The target was NrdH-redoxin from Mycobacteriales.

Target sequence: MTITVLTQPNCAACRWVTKSLDAEGLPYELRDVRDDPSAEDLLVGIYQRLRPGMHPQTPVTILEDHGIVFGPDIRSRLRELRQASAA

Starting nanobody, numbered sequentially rather than by an antibody scheme: EVQLVESGGGVVQPGRSLRLSCAASGFLIKYVAMHWVRQAPGKGLEWIGNIQDGGTTYYNPSLKSLVTISRDDSTNTLYLQMNSLRAEDTAIYYCAKEKPGSGSSDFRKLLDYWGKGTLVTVSS

A model of the two together, with the target as the first chain:
Amino acid sequence: MTITVLTQPNCAACRWVTKSLDAEGLPYELRDVRDDPSAEDLLVGIYQRLRPGMHPQTPVTILEDHGIVFGPDIRSRLRELRQASAA
Amino acid sequence: EVQLVESGGGVVQPGRSLRLSCAASGFLIKYVAMHWVRQAPGKGLEWIGNIQDGGTTYYNPSLKSLVTISRDDSTNTLYLQMNSLRAEDTAIYYCAKEKPGSGSSDFRKLLDYWGKGTLVTVSS
């Protein structure tokens, strides 16, 4: 499973996501939206498509086949995905 | 392994209604945008519509009055309700999964997994 985290500097919620992924032993790529214009465009595009009218915010975590997590609570999503795969 | 299996196709008379199902496995449809696409004999792909991860639906304007997309998150199943069927609705109907994080407006580039399709024939 390929995991990408859209992040920015001084983002406590972003650090919570990476700590959570690290605790699960899951590899991920970080893309800083302040340093990477294509990452910023991606963040805006995701919000425009999936959360229209909301102000784009980091973190956003892209889970290859399993959708997108907005905000810091990746642990709830990972738990639900594990339960679904065990069934 | 992502799998999509359509069902509910068959031969129906004009004016009748039909509901197609798409059973999804290997992912949770509640977290992914899901699409219906059809292909009439000898024609290209025609986008029918989608349902977003939050439940919002969007439809091809030419089909909007005839179709409804829904899903049941508890059974991980996508549905297409079609009403007032016409001969021109004869097609293979596919469900397809959107690739998370795609920025394209072209559904052919958005969709990473497709079912094998279910044939609907509208014939008197």

Every structure and every effect on binding described here was predicted by computation, not measured.

## Candidate 1: P100Y

For binding to the target, P100Y was predicted to be inconsequential. In the binder's CDR3, proline lay against target E64, G67 and I68. Tyrosine kept G67 and I68 but exchanged E64 for the hydrophobic L50, apparently an even trade. The starting nanobody remained the parent sequence, the best design so far and the basis for the next candidate.

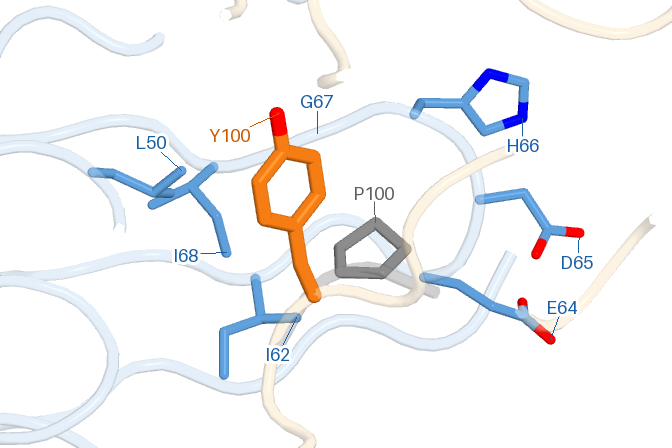
P100Y, with the old side chain in gray, the new one in orange, and target residues including L50, E64, G67 and I68 in blue. In every panel, a dashed line is a polar contact in that particular model; the description keeps to bonds found in a majority of the models.

## Candidate 2: Y31H

The modelled interaction between the target and the Y31H variant was essentially unaffected. This CDR1 tyrosine rested on target helix residues R77 and E80 and hydrogen-bonded to E80. Histidine, also a polar ring, preserved those contacts and added a hydrogen bond to R77, while binder L28 lost touch with target L81. The substitution was not kept.

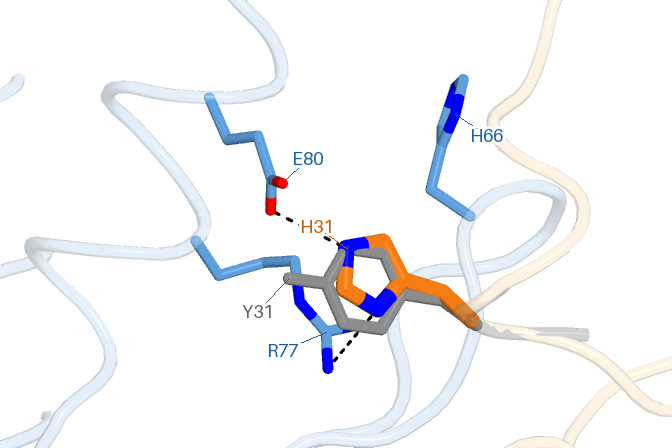
Y31H beside target H66, R77 and E80.

## Candidate 3: Y31A

With Y31A, the nanobody was predicted to be a far poorer binder than the parent sequence. Alanine removed both the ring that covered target R77 and E80 and the hydroxyl available for hydrogen bonding. The variant could not be placed reliably on the target, so that explanation rested on the old contacts alone. Tyrosine stayed.

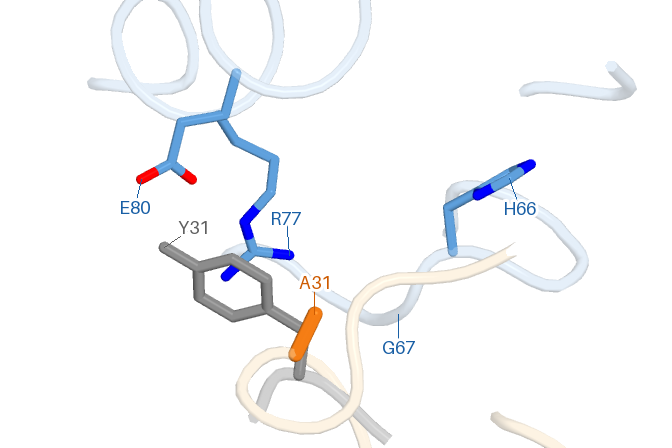
Y31A with target H66, G67, R77 and E80.

## Candidate 4: Y31L

As a variant of the parent sequence, Y31L was a weaker binder in the prediction and was dropped. Leucine still reached target R77 but lost both packing and hydrogen bonding with E80, and binder L28 parted from target L81. Since histidine had also lost the L81 contact without penalty, the likelier lesson was that position 31 needed a polar ring able to engage E80.

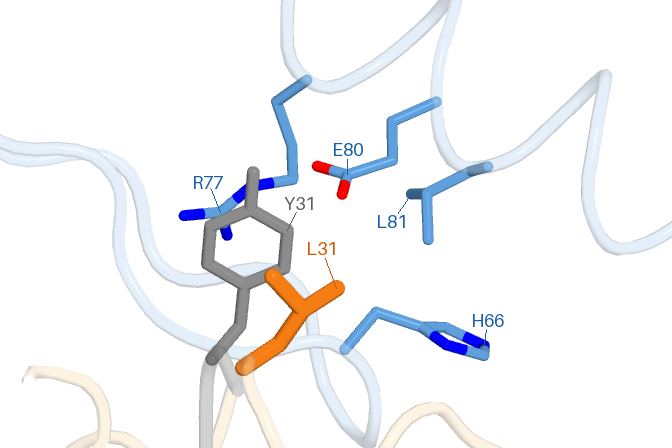
Y31L near target H66, R77, E80 and L81.

## Candidate 5: F27Y and S102A

Together, F27Y and S102A were computed to be affinity-enhancing. In CDR1, residue 27 only grazed target D65 and H66, with or without the hydroxyl. In CDR3, alanine gave up serine's faint contact with target R49. These contacts did not explain the gain, and neither substitution was tested alone. Both entered the parent sequence.

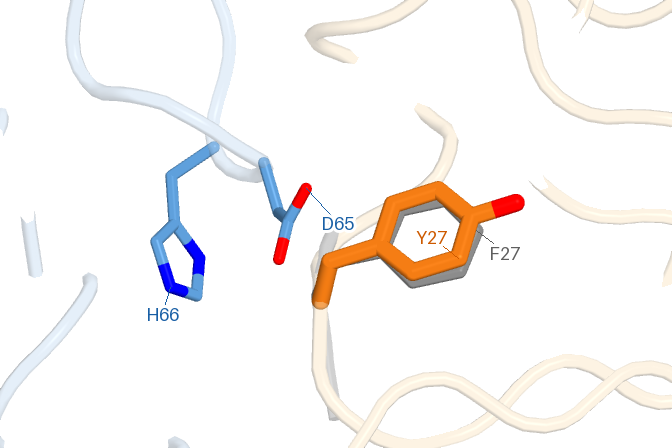
F27Y beside target D65 and H66.

## Candidate 6: K97D

K97D was a large predicted loss for binding. The CDR3 lysine had lain against target loop residue D65 and formed a salt bridge with it, whereas the variant had no dependable binding geometry. Reversing the charge probably turned attraction into repulsion, especially with binder D112 already near the same target carboxylate. Lysine was retained.

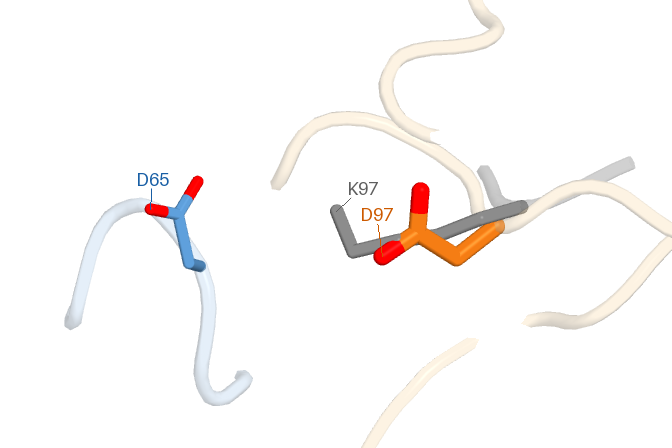
K97D with target D65.

## Candidate 7: P100N and L110D

For predicted binding, the CDR3 pair P100N and L110D was harmful. Asparagine kept target G67 and I68 and hydrogen-bonded to the backbone of L63, but lost proline's contacts with E64 and D65. Leucine 110 had brushed target R49, while aspartate made no lasting contact despite its complementary charge. Lost nonpolar surface at either position could have been responsible, and neither substitution was kept.

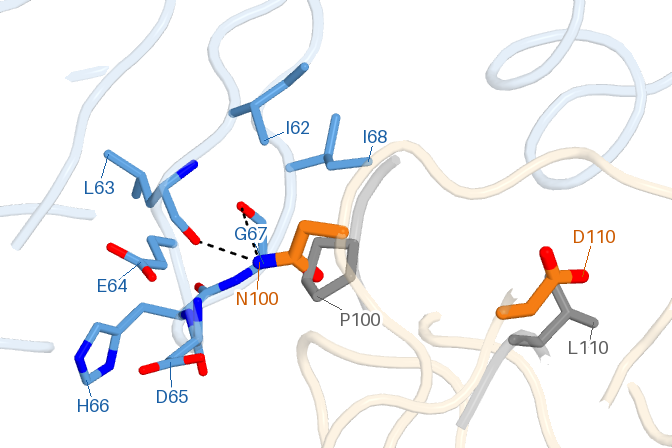
P100N and L110D with the target stretch from I62 to I68.

## Candidate 8: H35L

The computed interaction between the target and the H35L variant suffered. The CDR1 histidine had only skimmed target R49, and leucine found no steady partner. Binder P100 also lost its contact with target G67, suggesting that histidine might have helped position CDR3. The parent sequence was unchanged.

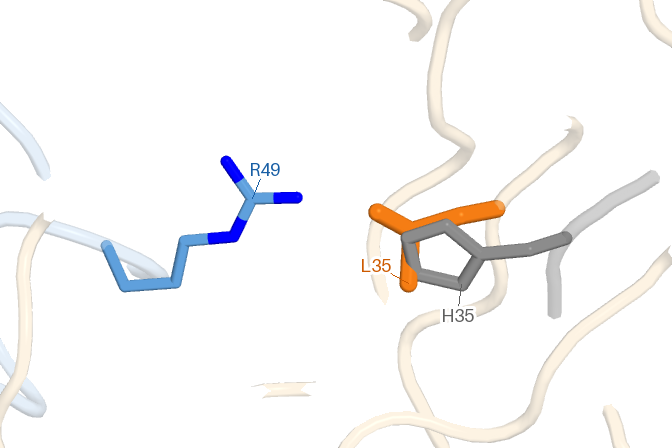
H35L with target R49.

## Candidate 9: V32L and E98Q

With V32L and E98Q, the nanobody was expected to bind far more poorly than the parent sequence. In CDR1, V32 had lightly touched target D65, H66 and G67, while E98 in CDR3 formed a salt bridge with target R49. No trustworthy complex emerged for the variant. Neutralizing the glutamate was a plausible cause, but crowding by leucine could not be excluded. Both were discarded.

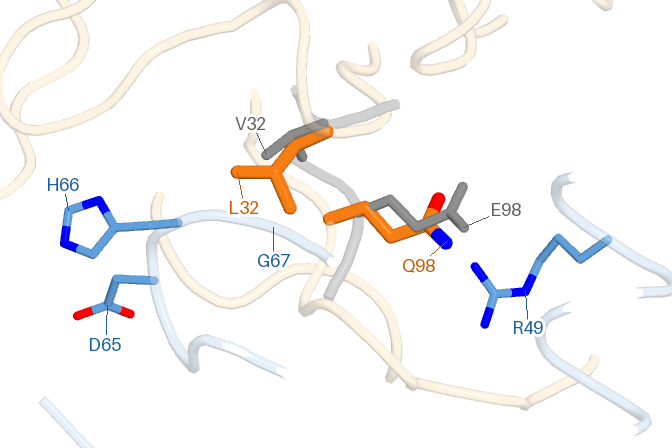
V32L and E98Q with target R49, D65, H66 and G67.

## Candidate 10: T57P

As a variant of the parent sequence, T57P was modelled as an about equally effective binder. Neither threonine nor proline at this CDR2 position made a persistent contact with the target, and the stiffer backbone seemed to be tolerated. Threonine stayed.

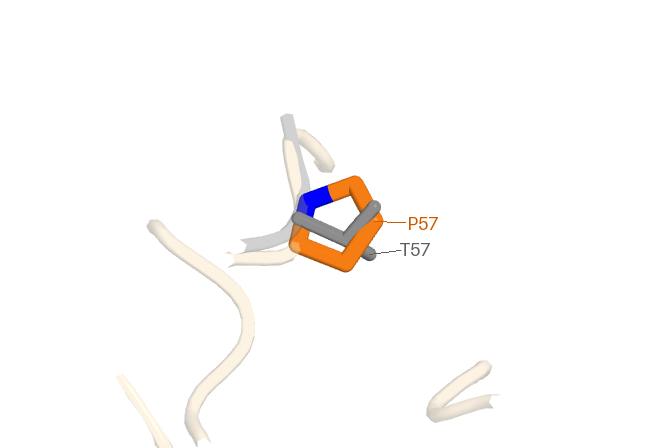
T57P, with no target residue close enough to be drawn.

## Candidate 11: Y31H

Y31H, now in the parent sequence carrying Y27 and A102, was predicted to be affinity-neutral. Histidine again matched tyrosine's packing against target R77 and E80 and hydrogen-bonded to both, where tyrosine bonded only to E80. The extra bond brought no evident advantage in either background, and Y31 was retained.

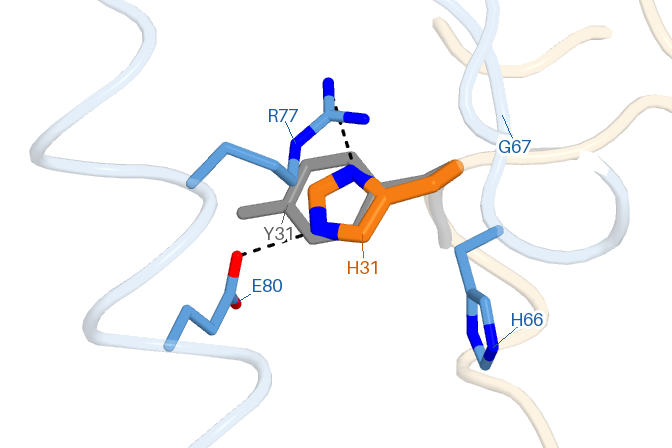
Y31H near target H66, G67, R77 and E80.

## Candidate 12: D53W

D53W was a large loss for computed binding. The CDR2 aspartate had formed a salt bridge with target loop residue R51, whereas tryptophan settled against target L50 and F70. The new hydrophobic contacts apparently could not repay the lost charge pair, although the bulk of the ring may also have hurt. Aspartate was kept.

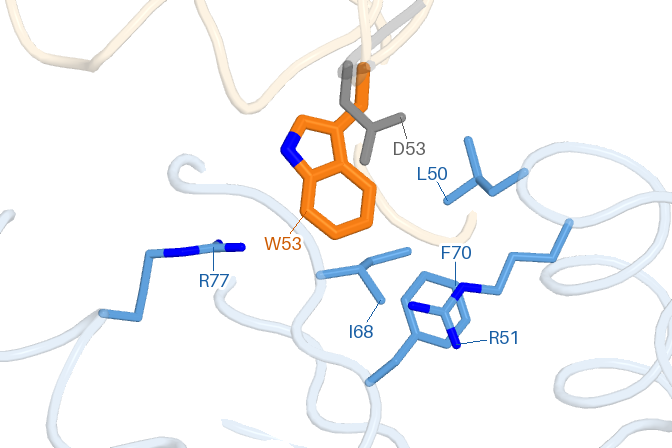
D53W among target L50, R51, I68, F70 and R77.

## Candidate 13: G103T

For binding to the target, G103T was predicted to be beneficial. Glycine at this CDR3 position had made no stable contact, but threonine reached G45 and I46 on a target helix, and binder L110 came to rest against target R49. A small branched side chain plausibly suited the shallow surface at G45 and may also have steadied the loop. G103T joined the parent sequence.

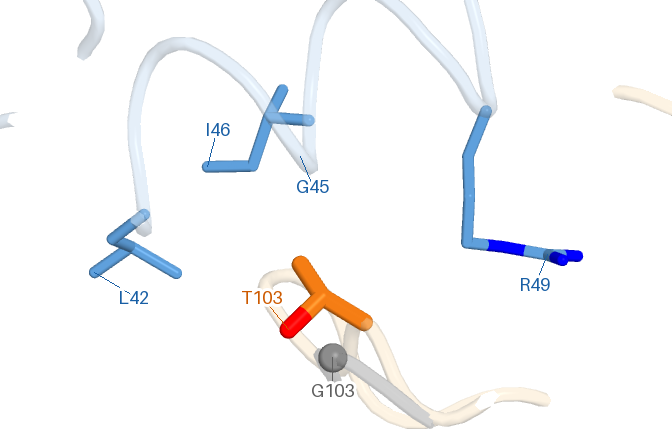
G103T beside target L42, G45, I46 and R49.

## Candidate 14: Y27Q

The modelled interaction between the target and the Y27Q variant suffered badly. Glutamine, like tyrosine, made only marginal contact with target D65 and H66, but its neighbors changed. Binder V2 left target D65, binder K97 traded its salt bridge with D65 for a hydrogen bond to that residue's backbone, and binder Y113 gained packing and a hydrogen bond there.

An aromatic ring at position 27, whether phenylalanine or tyrosine, therefore seemed to support the arrangement that held the salt bridge. Tyrosine stayed.

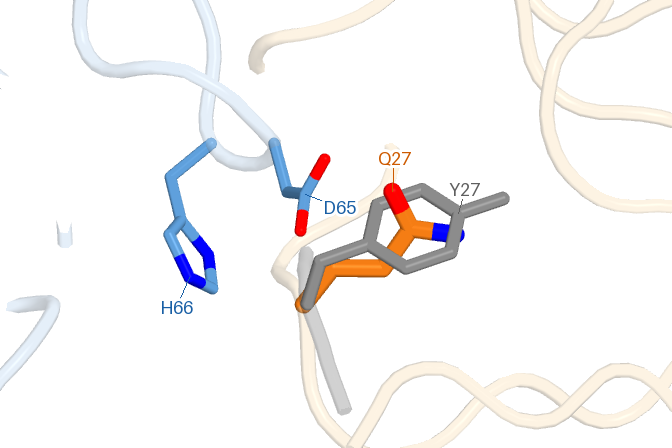
Y27Q with target D65 and H66.

## Candidate 15: A33V

With A33V, the nanobody was predicted to be a better binder than the parent sequence. The CDR1 alanine had no consistent target contact, while valine just reached target helix residues R49 and L50. Its added methyl groups may have filled a small gap, though such light contacts explained the gain only partly. A33V was carried forward.

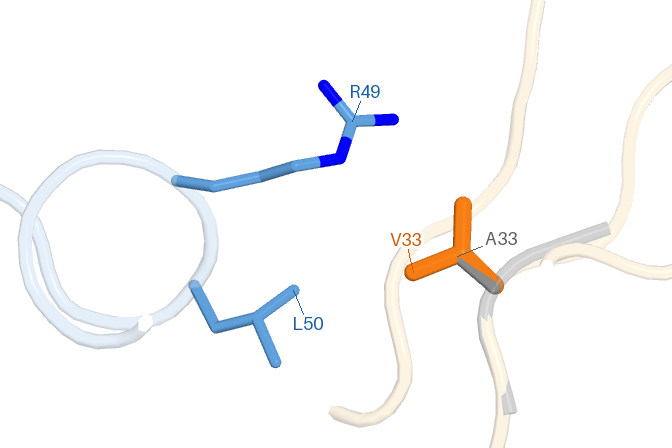
A33V near target R49 and L50.

## Candidate 16: Y113R

As a variant of the parent sequence, Y113R was computed to bind about equally well. The CDR3 tyrosine had hardly met target D65, whereas arginine formed a salt bridge with it, and binder V32 gained contact with target H66. Another positive charge perhaps added little because binder K97 already paired with D65. The substitution was not adopted.

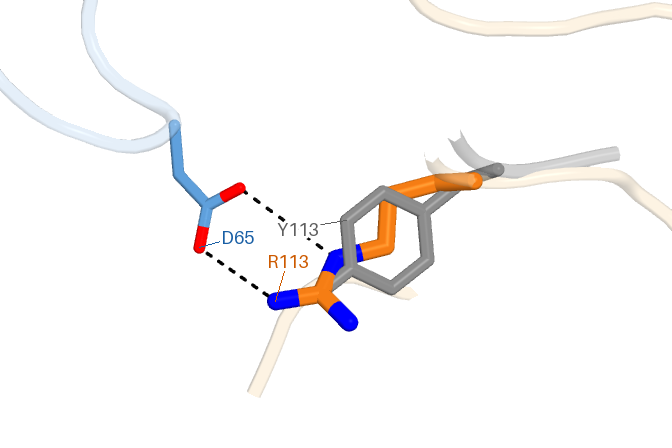
Y113R beside target D65.

## The final design and the target's preferences

The best design overall combined F27Y, A33V, S102A and G103T. It was predicted to bind far better than the starting nanobody, and its interface was modelled with confidence.

Final sequence: EVQLVESGGGVVQPGRSLRLSCAASGYLIKYVVMHWVRQAPGKGLEWIGNIQDGGTTYYNPSLKSLVTISRDDSTNTLYLQMNSLRAEDTAIYYCAKEKPGATSSDFRKLLDYWGKGTLVTVSS

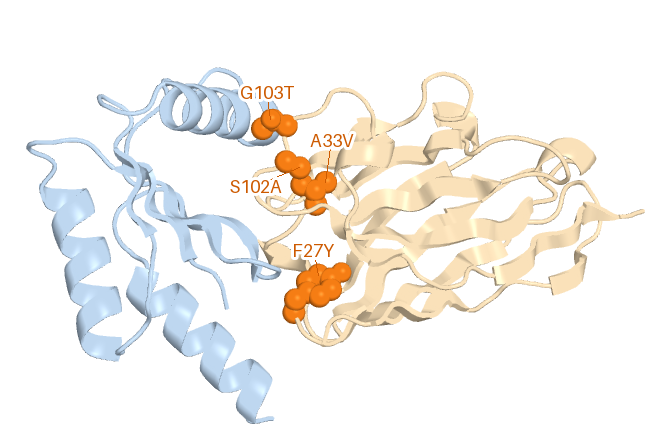
The whole final complex, with the target in pale blue, the binder in pale orange, and side chains that differ from the start as orange spheres.

The predictions favored a binder that matched the target's charges: positive K97 against target D65, and negative D53 and E98 against target R51 and R49, respectively, although E98 was never changed alone. On the helix bearing target R77 and E80, they favored a polar ring, tyrosine or histidine, at binder position 31. Nearby, binder K30 paired with target E80 and binder L28 lay against E80, L81 and A84, but neither position was varied.

Around these anchors, the predictions favored small branched side chains, valine at binder position 33 and threonine at 103, along with Y27 and A102 as a pair. Either proline or tyrosine served at position 100, over target G67 and I68. The changes to avoid were reversing the charge at 97, putting tryptophan in place of the acid at 53, removing the rings at 27, 31 or 35, and the combinations P100N with L110D and V32L with E98Q.